Client: What is the target, and where does the binder sit on it?

Consultant: It is a WD domain (G-beta repeat) sequence from Streptomyces platensis. The site is mostly beta strands and their connecting loops. A 63-residue minibinder pairs its second strand with a target strand and rests two helices on the surface alongside. All structures and outcomes here are computed, and none has been checked by experiment.

Client: The target sequence is: MLVLALIATGVAFWQRQTAVTAQHTAITAQHRAQSRQLAAQSDALLKSDPDLASLLAVHAHHTSPTAEAAASLYRAAALPLRSRLAISSVADSIAFSPDGKILATGSGDGTMRLWNPAVPNEVEAIKHICRVLHRDFTDEERSAYLRGQATAPVCPATPAH

The starting binder is: PSAYMMEVYEIGKRVAKELGLDPTIRMKDEPGEPEVIEFKGLSPKEIEILRKAIFKELEKMNQ

This is the structural model for those sequences.
Amino acid sequence: MLVLALIATGVAFWQRQTAVTAQHTAITAQHRAQSRQLAAQSDALLKSDPDLASLLAVHAHHTSPTAEAAASLYRAAALPLRSRLAISSVADSIAFSPDGKILATGSGDGTMRLWNPAVPNEVEAIKHICRVLHRDFTDEERSAYLRGQATAPVCPATPAH
Amino acid sequence: PSAYMMEVYEIGKRVAKELGLDPTIRMKDEPGEPEVIEFKGLSPKEIEILRKAIFKELEKMNQ
């Protein structure tokens, strides 16, 4: 009686641990997929709506720190840097590296430049973005891009005045 | 200069040599300015070739 009860308890515990692990794996995979989708949306909007693109990049990283989210963060953080690129020649070409950490510009003067957008990691990229934005998604943006999901604030408001 | 940008600089120098290109390469790291690596003396076609090759190497490094 006692030995069978201990075996049954052990089997039940092991089955619970297996189910919990499978659930965690599925949730992790879902978050990674959502992160990649949000990063892709950020990349698509970067030129036309840079504030929304920046919010989406931060949210992608918060959802899951995928390589795609990191690349989107670095691209968004580099937007203020564009005004400081050598402007005497409008860059004839601009491209980001696959990881978004390097911006390449080609100039008519025969110079290629590789820029580090001055943010060494994702944490600093988020701080840089949020220092400029000071806002969260609007309800309209949530409907259009987040399927109405309630999320933690992307760039928490500074103390109210 | 940051360790990452020094690594990118060495990759750019190596890749340019492998492609048979001889650009003048400078690292600019001035206070208050972003770090930048300049490859001077390249045609527009050479710029595109070099950029693609460097980015391919960066992708391999980040795996």

What does L58V, in the binder's second helix, do?

Consultant: The modelled interface is essentially unchanged. L58 rests against target I102, while the shorter valine only grazes target D99. That leucine contact appears dispensable, and the starting design remains the incumbent, the one on which the next mutant is built.

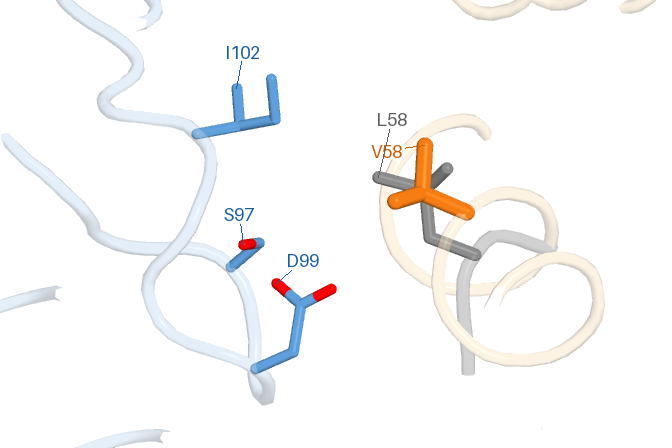
L58V near target S97, D99 and I102, with the old side chain gray, the new one orange and target residues blue. The close-ups each come from a single predicted structure, whose polar contacts are dashed; only those that persist from model to model count as bonds in the text.

Client: And L58I?

Consultant: It is level by the score and is not kept. Isoleucine branches closer to the backbone than leucine and leans on target S97 instead of I102, apparently an even trade.

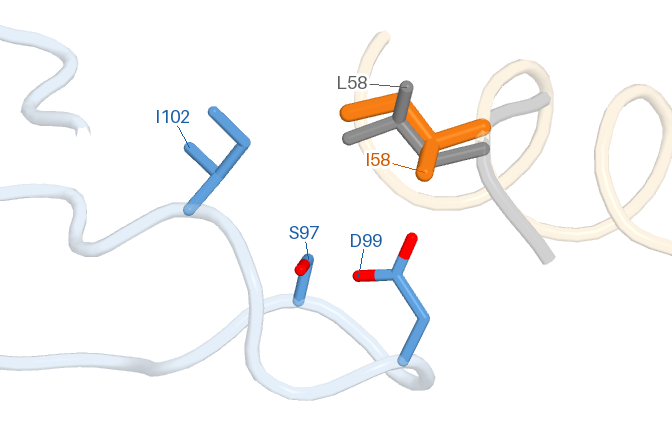
L58I with target S97, D99 and I102.

Client: What about P34A+E38Q+R51L?

Consultant: That mutant is a poorer predicted binder. In the binder's loop, A34 gives up proline's faint contact with target W115 and N116. On the pairing strand, neutral Q38 loses the salt bridge to target R113. In the second helix, L51 keeps target A104 but exchanges A95 for M112. Binder Y4 also loses its hydrogen bond to target D99. The missing charge pair is a plausible cause, but the mutations cannot be judged separately.

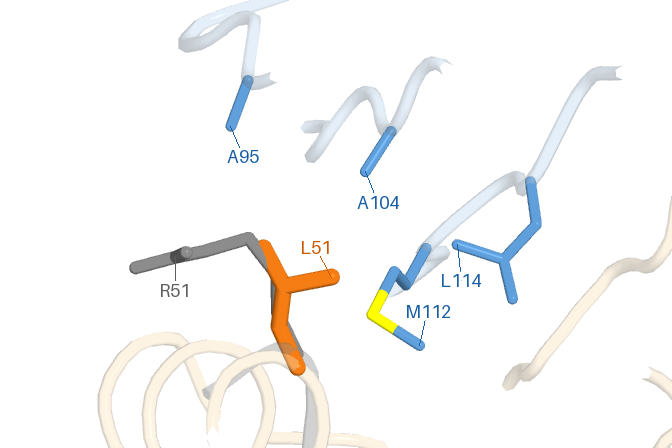
R51L with target A95, A104, M112 and L114.

Client: How does V8I fare, in the first helix?

Consultant: The modelled interface improves, and this mutant becomes the incumbent. Valine sits against target I102, whereas isoleucine lightly brushes both I102 and L114. An extra carbon may suit this hydrophobic patch, but the contacts do not really explain the gain, especially as binder Y4 loses its hydrogen bond to target D99.

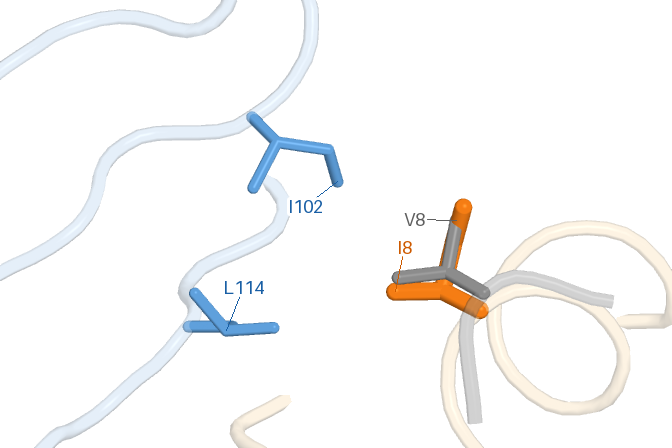
V8I beside target I102 and L114.

Client: What happens with E33D, in the loop before the pairing strand?

Consultant: It is inferior by the score. E33 just reaches target R84, while the shorter aspartate skims target P80, and binder P34 comes away from target L81. Since the charge is the same, reach or loop shape may be what matters.

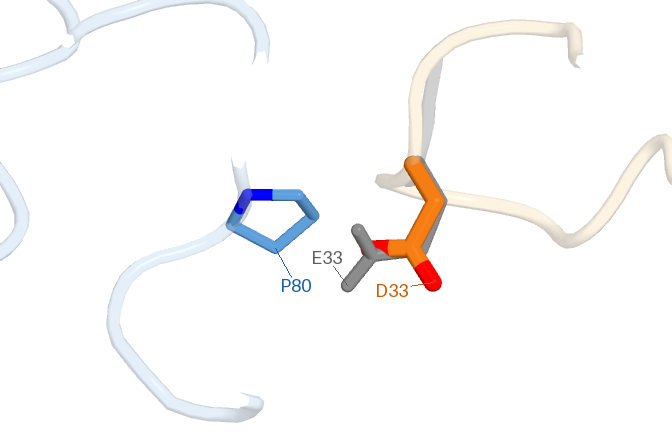
E33D near target P80, with the old binder laid onto the new pose.

Client: And Y4W, in the first helix?

Consultant: Predicted binding stays about the same, so tyrosine is retained. Y4 lies against target K101 and I102, while the bulkier tryptophan lies against target W115 and N116. Binder I8 settles onto target I102, but binder M5 leaves target N116, so the gains and losses may cancel.

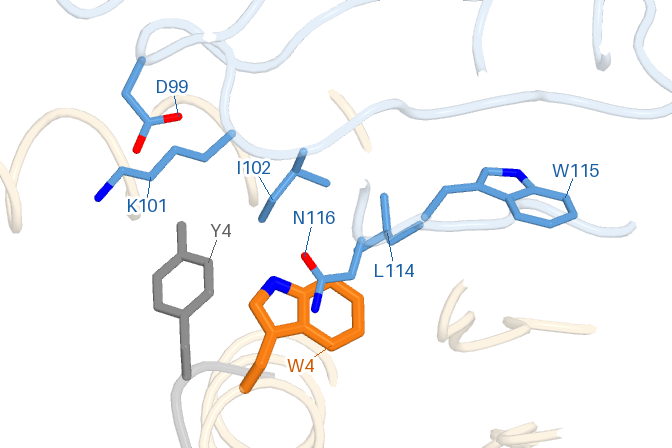
Y4W with target K101, I102, W115 and N116 among its neighbours.

Client: What does E33Y do?

Consultant: The modelled interface deteriorates. Tyrosine trades the faint contact with target R84 for one with R82, and binder P34 again loses target L81. Both a small acid and a large aromatic have this effect, suggesting that glutamate helps position the loop.

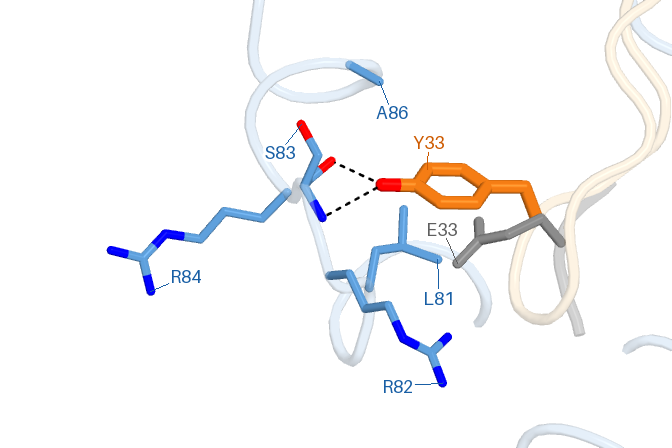
E33Y near target L81, R82 and R84, with the old binder laid onto the new pose.

Client: How about A3P, early in the first helix?

Consultant: It makes a poorer predicted binder. Neither residue has a lasting contact with the target, so the contacts offer no explanation. Proline restricts the backbone and might alter how the helix begins.

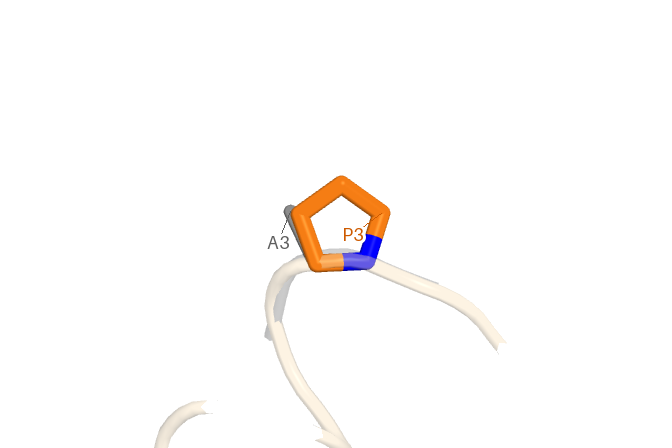
A3P, with no target residue close enough to be drawn.

Client: And I37V, on the pairing strand?

Consultant: By the score, it is inferior to the incumbent. The backbone hydrogen bond with target L114 survives, and binder I8 fits closer to target I102 and L114, but binder E38 loses contact with target T111. The smaller side chain may change how the strand and helix sit together, though the cause is unclear.

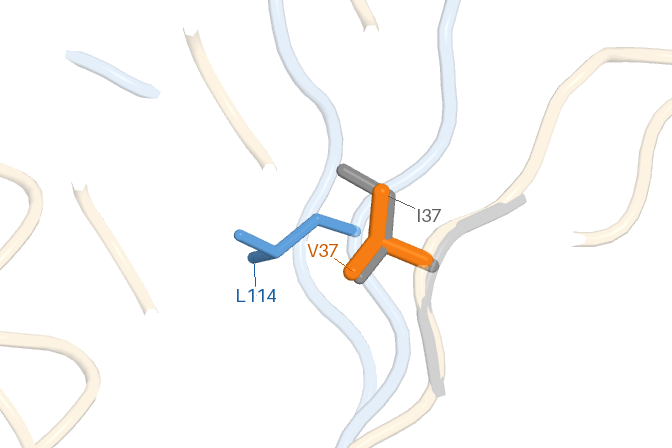
I37V beside target L114.

Client: What comes of D22N+K45E+L58I?

Consultant: The modelled interface holds steady, and none of these is carried forward. Binder positions 22, in a loop, and 45, in the second helix, stay clear of the target. I58 rests on target S97, where leucine in the incumbent only grazes S97 and I102. Binder Y4 regains its hydrogen bond to target D99 and binder I8 closes on target I102, without a net benefit.

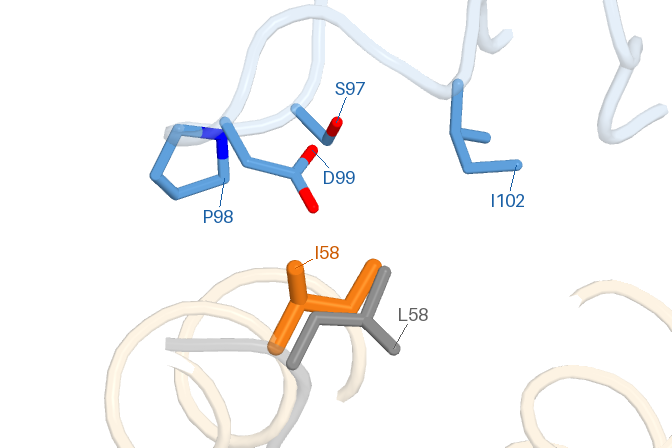
L58I with target S97, P98, D99 and I102.

Client: What about S2N, near the binder's amino terminus?

Consultant: It ties by the score, leaving the incumbent in place. Both small polar residues make only glancing contact with target N116, which fits a position on the fringe of the interface.

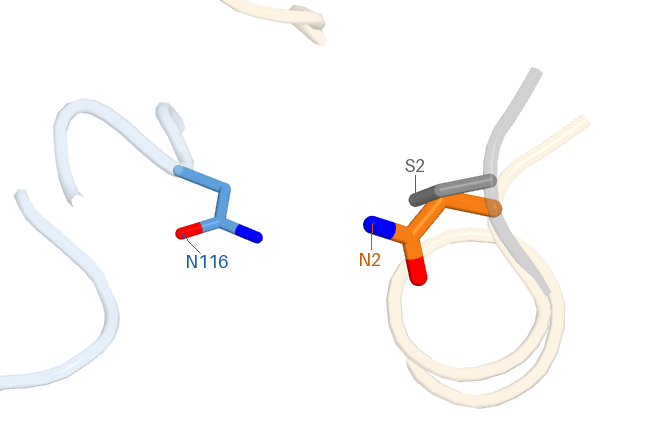
S2N beside target N116.

Client: And E35Q+E38L+R51F?

Consultant: This is a far poorer predicted binder. E35, just before the pairing strand, holds target N116 through backbone pairing and further hydrogen bonding, whereas Q35 merely brushes target L114, W115 and N116. L38 still lies against target T111 and R113 but cannot form the salt bridge. F51 covers target A95 and A104, as arginine does, and binder P34 shifts from target L81 to W115. The lost polar links are the likeliest cause, though no single mutation can be blamed.

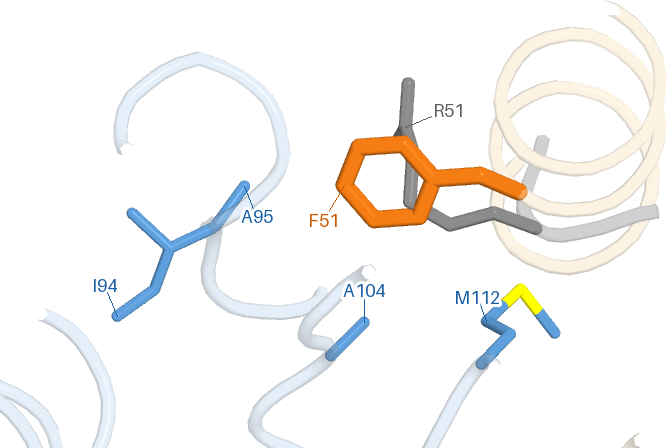
R51F with target I94, A95, A104 and M112.

Client: How does F39I do, on the pairing strand?

Consultant: With isoleucine there, the modelled interface deteriorates. The backbone still pairs with target M112, but where the ring spans M112 and L114, isoleucine reaches only M112. Binder P34 and E38 also lose target L81 and T111, respectively. Being hydrophobic seems insufficient here without the ring's length and flat face.

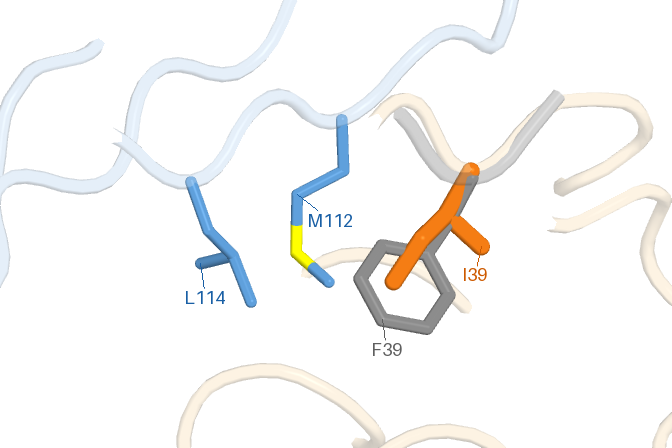
F39I with target M112 and L114.

Client: What about Y4R+I8H+F39K?

Consultant: It is far inferior by the score, and the binder can no longer be placed reliably, so its new contacts are unknown. In the incumbent, these positions lie over target K101, I102, M112 and L114. Putting charged or polar groups against that mostly greasy surface probably costs too much in lost hydration, but their separate effects are not resolved.

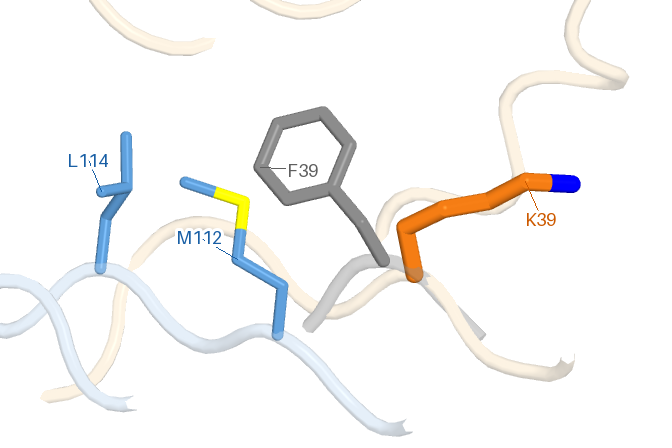
F39K with target M112 and L114.

Client: And K17A+F39Y+L58I?

Consultant: That mutant is a better predicted binder and becomes the incumbent. Y39 keeps the backbone bond to target M112 and the ring contact with M112 and L114, while adding a hydroxyl. I58 rests on target S97, and position 17, in the first helix, is off the interface before and after. Binder Y4 recovers its hydrogen bond to target D99, while binder E38 loses target T111. L58I makes little difference in earlier mutants, which hints at the other mutations or their combination, but neither is tested alone.

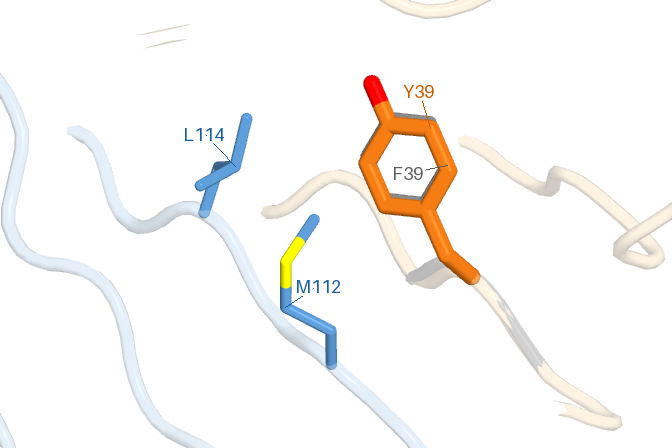
F39Y with target M112 and L114.

Client: What does E35A do?

Consultant: The modelled interface deteriorates sharply. Alanine keeps the backbone pairing with target N116 but loses the additional hydrogen bond that glutamate makes to it. As this is the only mutation, the glutamate side chain appears important, probably as a polar anchor at the end of the paired strands.

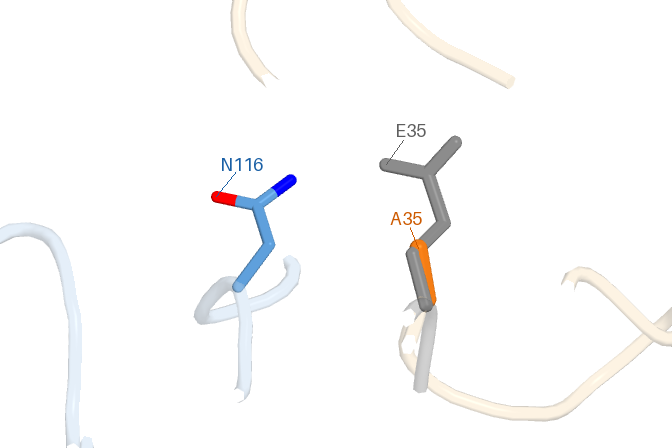
E35A beside target N116.

Client: And K40E, on the pairing strand?

Consultant: It is neither superior nor inferior by the score, so lysine stays. K40 lies against target T111, while glutamate makes no lasting contact, and binder N62 loses its hydrogen bond to target D99. Neither interaction seems decisive.

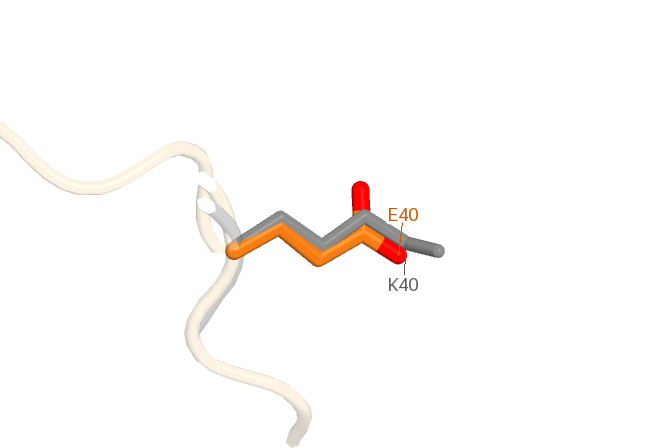
K40E, with the old binder laid onto the new pose and no target residue close enough to be drawn.

Client: Which design comes out best overall?

Consultant: The one carrying V8I+K17A+F39Y+L58I. It is a far better predicted binder than the start, and its interface is modelled with confidence. Its sequence is: PSAYMMEIYEIGKRVAAELGLDPTIRMKDEPGEPEVIEYKGLSPKEIEILRKAIFKEIEKMNQ

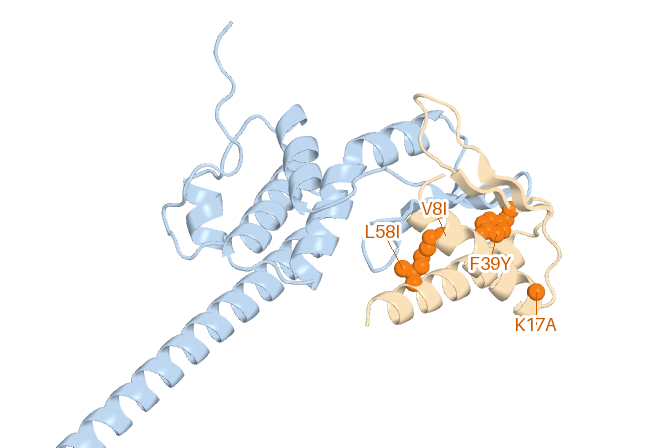
The final complex, with the target pale blue, the binder pale orange and the side chains that differ from the start as orange spheres.

Client: So what does this target want from a binder?

Consultant: The predictions favor strand pairing with hydrophobic cover beside it. The backbone of binder E35, I37, Y39, G41 and L42 bonds to target N116, L114, M112 and G110. The preferred side chains are an aromatic ring at 39, spanning target M112 and L114, and isoleucine over valine at 8 and 37.

Around that core, they favor binder glutamates: E35 for target N116, E33 for target R84, with which it forms a salt bridge in the final design, and probably E38 for target R113, although E38 is only changed alongside other positions. Binder I47, L50, I54 and F55 add hydrophobic contact from the second helix but are untested. Positions 2, 4, 40 and 58 tolerate the single mutations tried.

The predictions argue against replacing those glutamates, removing the ring at 39, putting proline at 3, or crowding charged and polar side chains onto the hydrophobic patch formed by target I102, M112 and L114.